Side-chain changes in a minibinder against the DjlA N-terminal domain

The site on this target, a co-chaperone DjlA N-terminal domain-containing protein from Myxococcia, poses a problem of mixed chemistry. Arginines and glutamates lie close together on its helices, beside nonpolar patches and loops with exposed backbone. A binder must cover the nonpolar surface while accommodating charges of both signs. Every structure here is a prediction, and every statement about binding is inferred from those structures, with nothing measured.

Target sequence: MINIRRATIFRLRDRLKETGARPSIVVASGDSVLARAGILPPEEAAAVQSIEPVLEMMFLMMAADGTLSEEERVVIRGAVRELTEGFVRSATINAMLTGYEEHLARDGQEARLDSIVATLGDDAPGAESAFILAAAVAFADEKIEDAENELLDTFAEKAGISEERANQLLDELEQDWKTES

Starting binder sequence: MMTFEEIIEIIKKLKEEGNYAEAFKTLKEILRQIYRDNGGNSDYLTYEELDELEDIYDELYDIVLEKEKAQQ

Computed backbone of the complex, before any changes:
Amino acid sequence: MINIRRATIFRLRDRLKETGARPSIVVASGDSVLARAGILPPEEAAAVQSIEPVLEMMFLMMAADGTLSEEERVVIRGAVRELTEGFVRSATINAMLTGYEEHLARDGQEARLDSIVATLGDDAPGAESAFILAAAVAFADEKIEDAENELLDTFAEKAGISEERANQLLDELEQDWKTES
Amino acid sequence: MMTFEEIIEIIKKLKEEGNYAEAFKTLKEILRQIYRDNGGNSDYLTYEELDELEDIYDELYDIVLEKEKAQQ
Repeated sequence: MINIRRATIFRLRDRLKETGARPSIVVASGDSVLARAGILPPEEAAAVQSIEPVLEMMFLMMAADGTLSEEERVVIRGAVRELTEGFVRSATINAMLTGYEEHLARDGQEARLDSIVATLGDDAPGAESAFILAAAVAFADEKIEDAENELLDTFAEKAGISEERANQLLDELEQDWKTES
Repeated sequence: MMTFEEIIEIIKKLKEEGNYAEAFKTLKEILRQIYRDNGGNSDYLTYEELDELEDIYDELYDIVLEKEKAQQ
């Protein structure tokens, strides 16, 4: 059962709001996951841009066989709703998730990690947010499988998160878990 | 804790009164509270019920957006 702790999601929301200036609206291309959603209102487009690489990282952690269960989809929609304060429609989230499934099947996990890292660029707070959310998904099962640990380590290496910093982030997540227990 | 039927009745009443902005705001906060209380896991609503609420939310979102455009 996936259960992202309230303290964790609130901290991520606040961090995403504090990291700042929103980029220009990304024009949907034929390859963009947003192409299925059509033209987004400006508020929704801004919210999507702030969370997209974080959401794809969460997807990769949850989609062990390349697809999501209904429980996993509900968890993702709830998390996105809280992180974006309700500014993203469920239809938009579903279109993004369908696109991530297609891209994973087409490109493979490593290529999608490279894409996430490229999108994040030099945004260290965004990379840490993606790491924390992915780790929180793994922690919600009350076990971390070897494949999940390896994915987190690979992402951290590609995103420039040091081993020491990654351990600090995991300690904070564990504290959030214990505080709400 | 609100049941699905209680949530639907509240939203229907607001829609019948023509109060779409309030219906949207109310449902948005209900959905956010469900997440905050359960960490994204709902033990008191089925996944089908949550999906229906999400569909209603999207409908209300579109109605409110269209009304805002008409007022420009």

The 72-residue binder meets the target through its second and third helices and the loop between them. Each variant carries one mutation and is compared with the template, meaning the best design up to that point.

R32S shortens a residue in binder helix 2 that rests against target R81 and E85 and forms a salt bridge with E82, while lying near the like charge of R13. The modelled interaction gets stronger, and this variant becomes the template. Serine hydrogen-bonds to E82, although packing of binder K28 on target G86 and of binder R36 on E82 is lost. A small neutral donor probably suits this spot because it engages the glutamate without bringing positive charge toward R13.

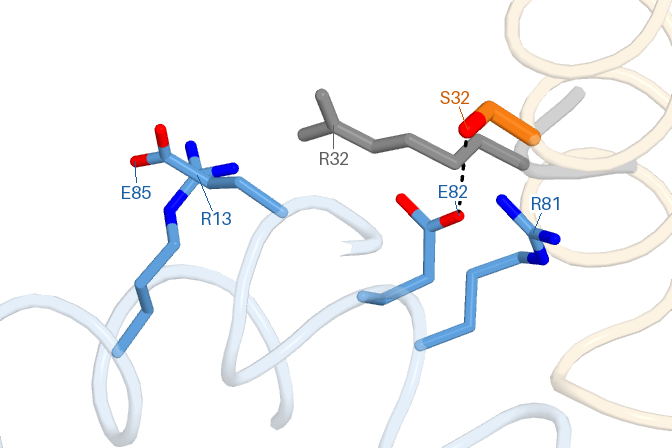
R32S beside target R13, R81, E82 and E85, with the old side chain in gray, the new one in orange and target residues in blue. Dashes in these pictures mark polar contacts in a single prediction; the text counts only contacts that most of the models share.

I34L exchanges one branched hydrocarbon for another at a helix 2 position with no consistent target contact. Predicted affinity is about the same, and the template is retained. Leucine also stays clear of the target, consistent with a conservative change outside the interface.

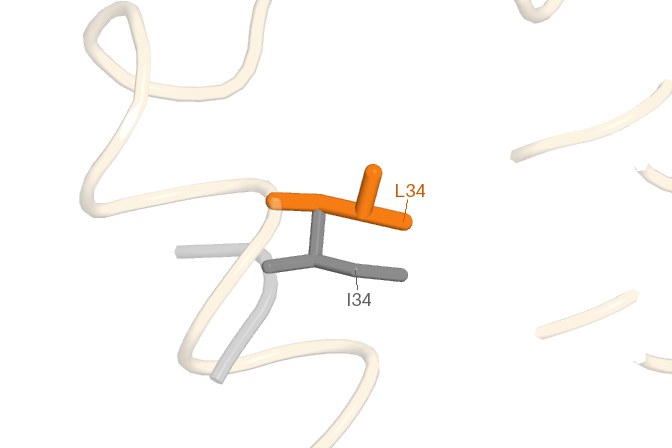
I34L, with no target residue near enough to be drawn.

E48D shortens an acidic side chain in helix 3 that lies near the similarly charged target E70. The variant is roughly level with the template by the score and is not adopted. Aspartate has no lasting target contact, so any repulsion it relieves appears to be minor.

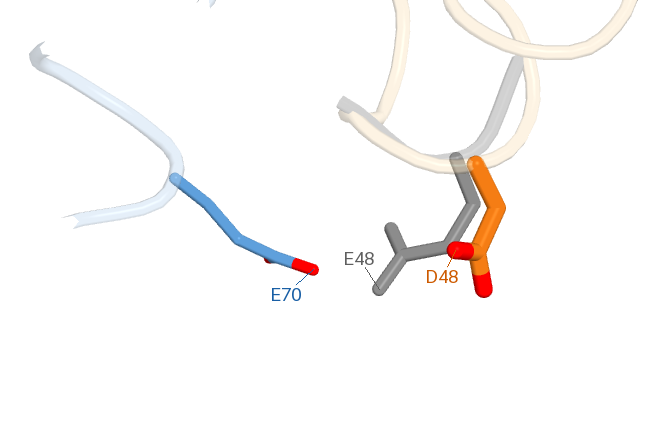
E48D and target E70.

S32E puts an acid in place of the serine that hydrogen-bonds to target E82. This variant is expected to be a weaker binder, so serine stays. The binder adopts a different pose, in which E32 has no stable partner. A carboxylate cannot donate the serine's hydrogen bond and would likely repel E82 and E85. With the arginine result, this suggests that neither long, charged side chain fits as well as a small neutral one.

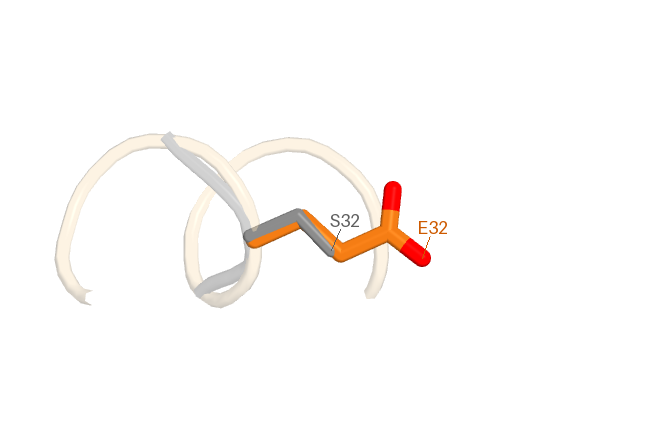
S32E, with the old binder superposed on the new pose and no target residue near enough to be drawn.

G40A adds a methyl group in the binder's connecting loop, where glycine only grazes target V74 and V75. Predicted affinity is lower, and the mutation is dropped. Alanine makes marginal contact with target N3 instead. Such light contacts do not explain the loss, but the loop may need a backbone conformation that glycine adopts more easily.

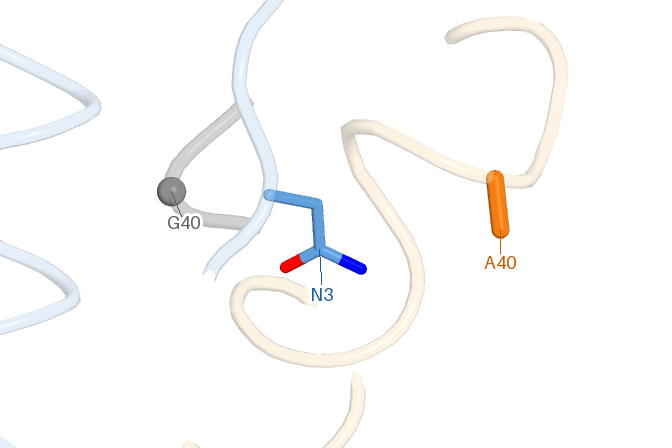
G40A and target N3, with the old binder superposed on the new pose.

D58K reverses the charge of a helix 3 residue that lies against target R89 and S90 and hydrogen-bonds to the backbone of S90 and A91. The result is a far poorer predicted binder and is discarded. No reliable bound arrangement emerges. Aspartate is well suited to accepting hydrogen bonds from backbone NH groups, whereas lysine cannot do so and would bring positive charge near R89, which plausibly accounts for the size of the loss.

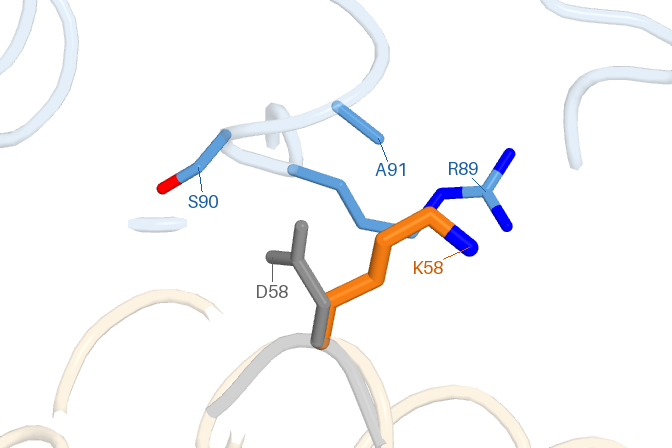
D58K with target R89, S90 and A91, the variant superposed on the earlier design's pose.

Y57E replaces a helix 3 tyrosine that leans on target R81 and hydrogen-bonds to the backbone of G86. The modelled interaction gets weaker, leaving the template unchanged. Glutamate forms a salt bridge with R81, and binder K28 and Y61 gain packing on target G86 and P41, respectively. However, the S32 bond to target E82, the Y61 bond to the target F87 backbone and the packing of D58 on target R89 all disappear. The new ion pair apparently cannot make up for the ring and these neighboring contacts.

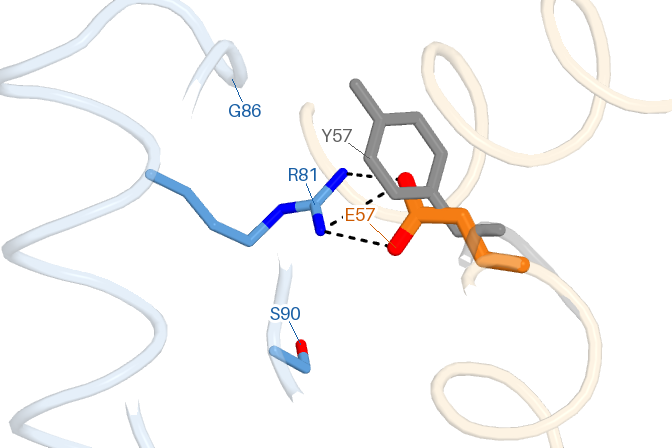
Y57E with target R81, G86 and S90.

R36Y alters a helix 2 residue that pairs with target E82, packs against F10 and hydrogen-bonds through its own backbone to R6. The variant is inferior by the score, and arginine is kept. Tyrosine lies against target I4, I9, G78, A79 and E82 and bonds to the A79 backbone. Despite this broad contact, giving up the salt bridge and the contacts with F10 and R6 seems to cost more than the ring returns.

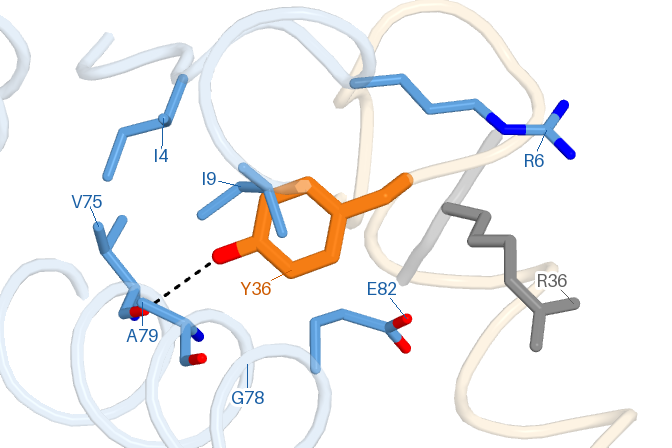
R36Y among target I4, R6, I9, V75, G78, A79 and E82.

N41G removes the side chain of a binder loop residue that brushes target M1, I2 and E71. Predicted affinity falls, and the variant is set aside. Glycine keeps no regular contact with the target. The light contacts of asparagine may matter, or a second consecutive glycine may leave the loop too flexible.

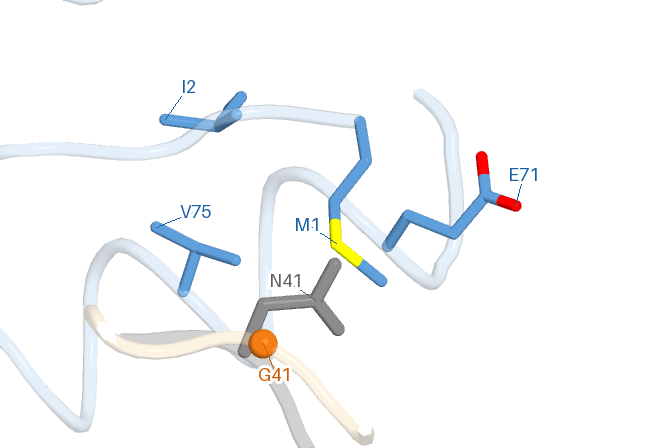
N41G with target M1, I2, E71 and V75.

D51T neutralizes a helix 3 residue that forms a salt bridge with target R77 but also sits near the negative charge of E70. This is a better predicted binder, and it becomes the template, now R32S/D51T. Threonine hydrogen-bonds to R77, while binder E54 loses its bond to target S90 and binder Y57 its packing on R81. As at position 32, a hydroxyl probably helps by keeping a polar partner while removing a nearby repulsion.

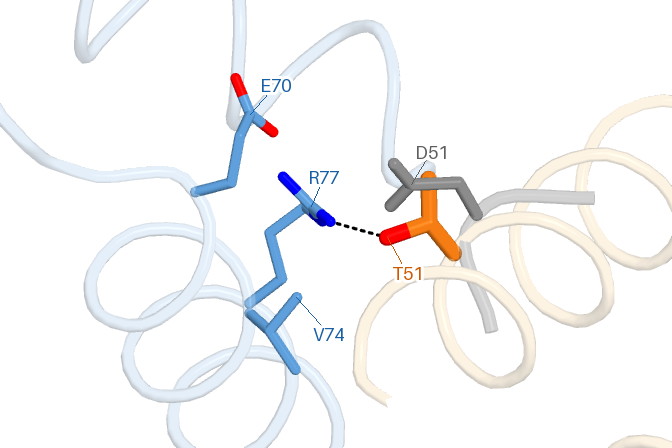
D51T with target E70, V74 and R77.

Y61R replaces a helix 3 ring that rests on target F87 and R89 and hydrogen-bonds to the F87 backbone. The variant is expected to be a weaker binder and is not carried forward. Arginine still touches F87 and bonds to the G86 backbone, but it lies near the like charge of R89, and the pose shifts. Binder Y35 gains contact with target R81 and leaves I9, and binder R36 approaches target R6. Binder K28 and L31 lose their respective contacts with the E85 backbone and R81. Repulsion from R89 and loss of aromatic packing may both drive this rearrangement.

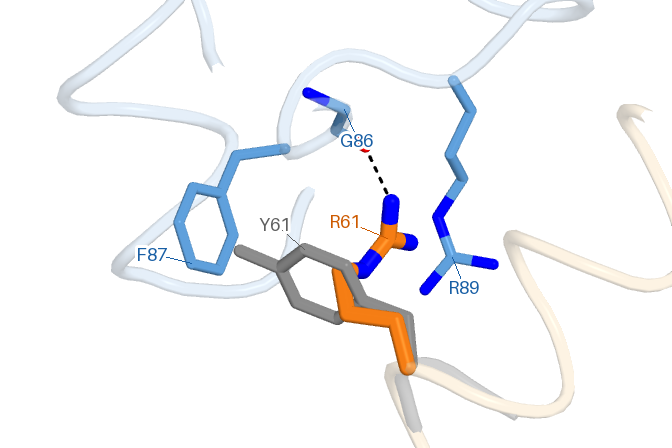
Y61R with target G86, F87 and R89, the old binder superposed on the new pose.

L31Y enlarges a helix 2 residue that sits against target R81. The modelled interaction weakens, so leucine remains. Tyrosine both packs against R81 and hydrogen-bonds to it, binder D37 gains a salt bridge with target R6, and binder Y57 gains packing on R81 and G86. The T51 bond to target R77 is lost. That loss may contribute, but the contacts alone do not clearly explain the result.

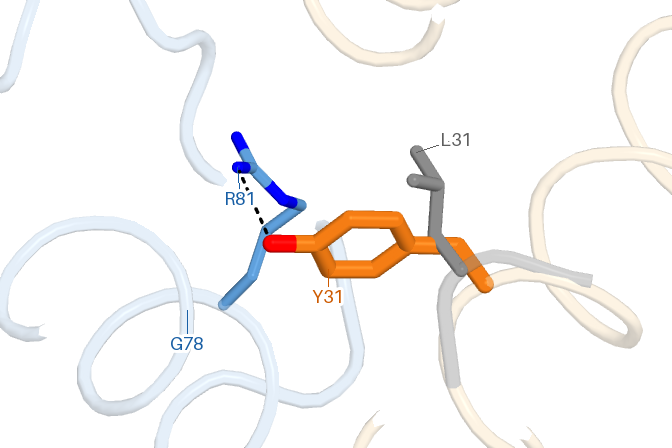
L31Y with target G78 and R81.

E54P places proline in helix 3, where glutamate lies against target R77 and R81 and forms salt bridges with both. Predicted affinity is far lower, and the mutation is rejected. The prediction yields no dependable pose. Proline removes the charge that matches these arginines and also lacks the backbone NH that a helix needs, so lost pairing and helix distortion are both likely and cannot be separated here.

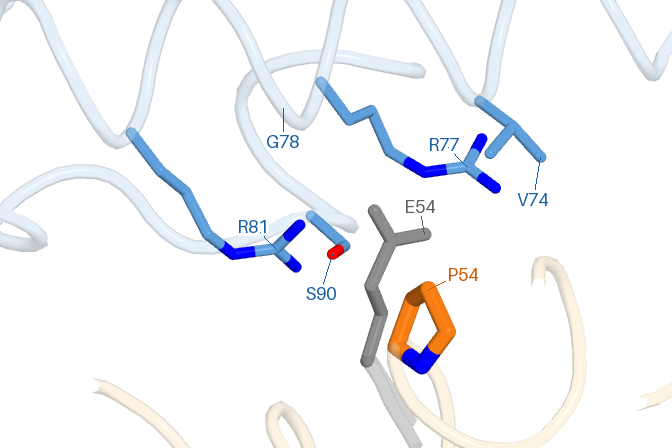
E54P with target V74, R77, G78, R81 and S90.

Y35W enlarges a helix 2 ring that covers target I9, G78, A79 and E82. The variant is superior by the score and takes over as the template. Tryptophan retains those contacts, reaches target I4 and hydrogen-bonds to the V75 backbone. Binder R36 regains packing on target E82 and binder D37 pairs with R6, while binder Y47 loses contact with V74. The small target residues G78 and A79 probably leave room for the indole, which covers more nonpolar surface and offers an NH to a backbone carbonyl.

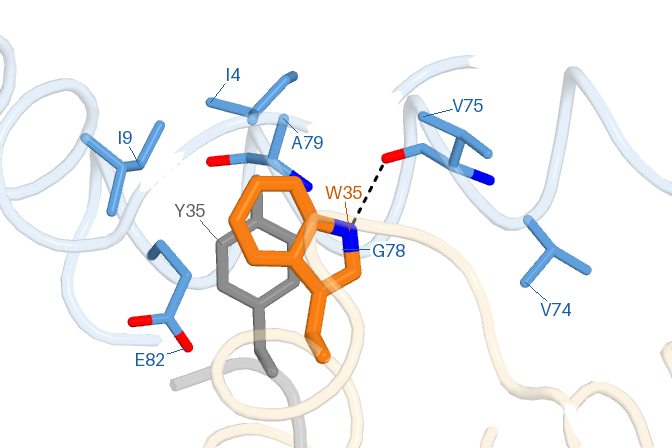
Y35W among target I4, I9, V74, V75, G78, A79 and E82.

E5K reverses a charge in binder helix 1, at a position with no persistent target contact. The modelled interaction is essentially unchanged, and the template stands. Lysine likewise finds no partner, so charge here seems to matter little to the interface.

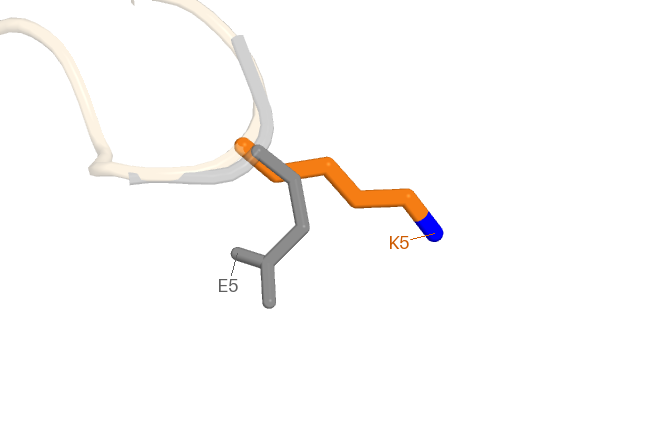
E5K, with no target residue near enough to be drawn.

D37L substitutes a hydrocarbon for the helix 2 aspartate that now forms a salt bridge with target R6. It gives a poorer predicted binder, and aspartate is retained. Leucine makes no sustained target contact, so the ion pair appears to be lost without compensation.

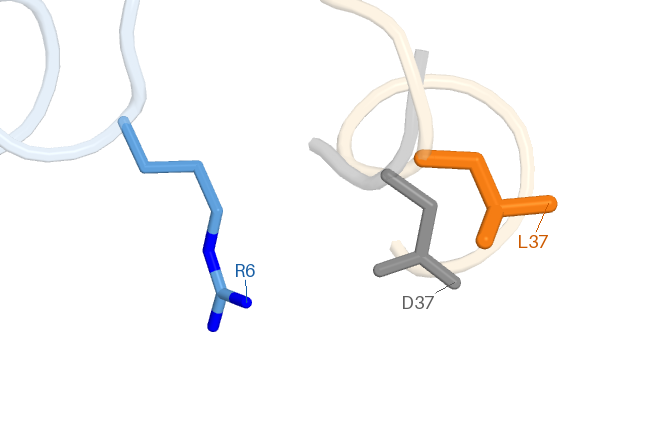
D37L and target R6.

The best design overall is R32S/Y35W/D51T. It has a confidently predicted interface and is expected to be a much stronger binder than the starting design.

Final binder sequence: MMTFEEIIEIIKKLKEEGNYAEAFKTLKEILSQIWRDNGGNSDYLTYEELTELEDIYDELYDIVLEKEKAQQ

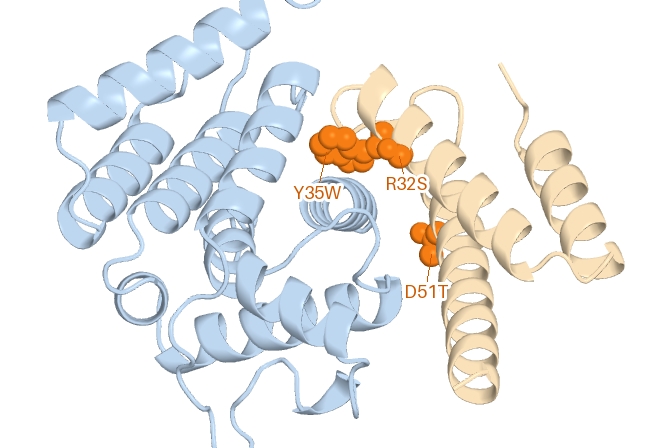
The final complex, with the target in pale blue, the binder in pale orange and side chains that differ from the start as orange spheres.

Against this target, the predictions favor a large aromatic residue at binder position 35, with tryptophan covering target I4, I9, G78 and A79. Where target charges of both signs lie close, they favor small hydroxyl side chains: S32 for target E82 and T51 for target R77. Charge is favored elsewhere, with binder E54 between target R77 and R81, D58 at the S90 and A91 backbone, R36 against E82 and D37 against R6. Binder Y57 and Y61 supply rings and hydrogen bonds along the target loop at G86 and F87, while L31 against target R81 and the binder's G40 and N41 are preferred to the replacements tried.

The predictions disfavor proline at 54 and lysine at 58 most strongly, followed by an acid at 32 or 57, arginine at 61, leucine at 37 and tyrosine at 31 or 36. The mutations tried at 5, 34 and 48 make little predicted difference. An added contact is not enough by itself, since its predicted value depends on the neighboring charges and on the interactions it displaces.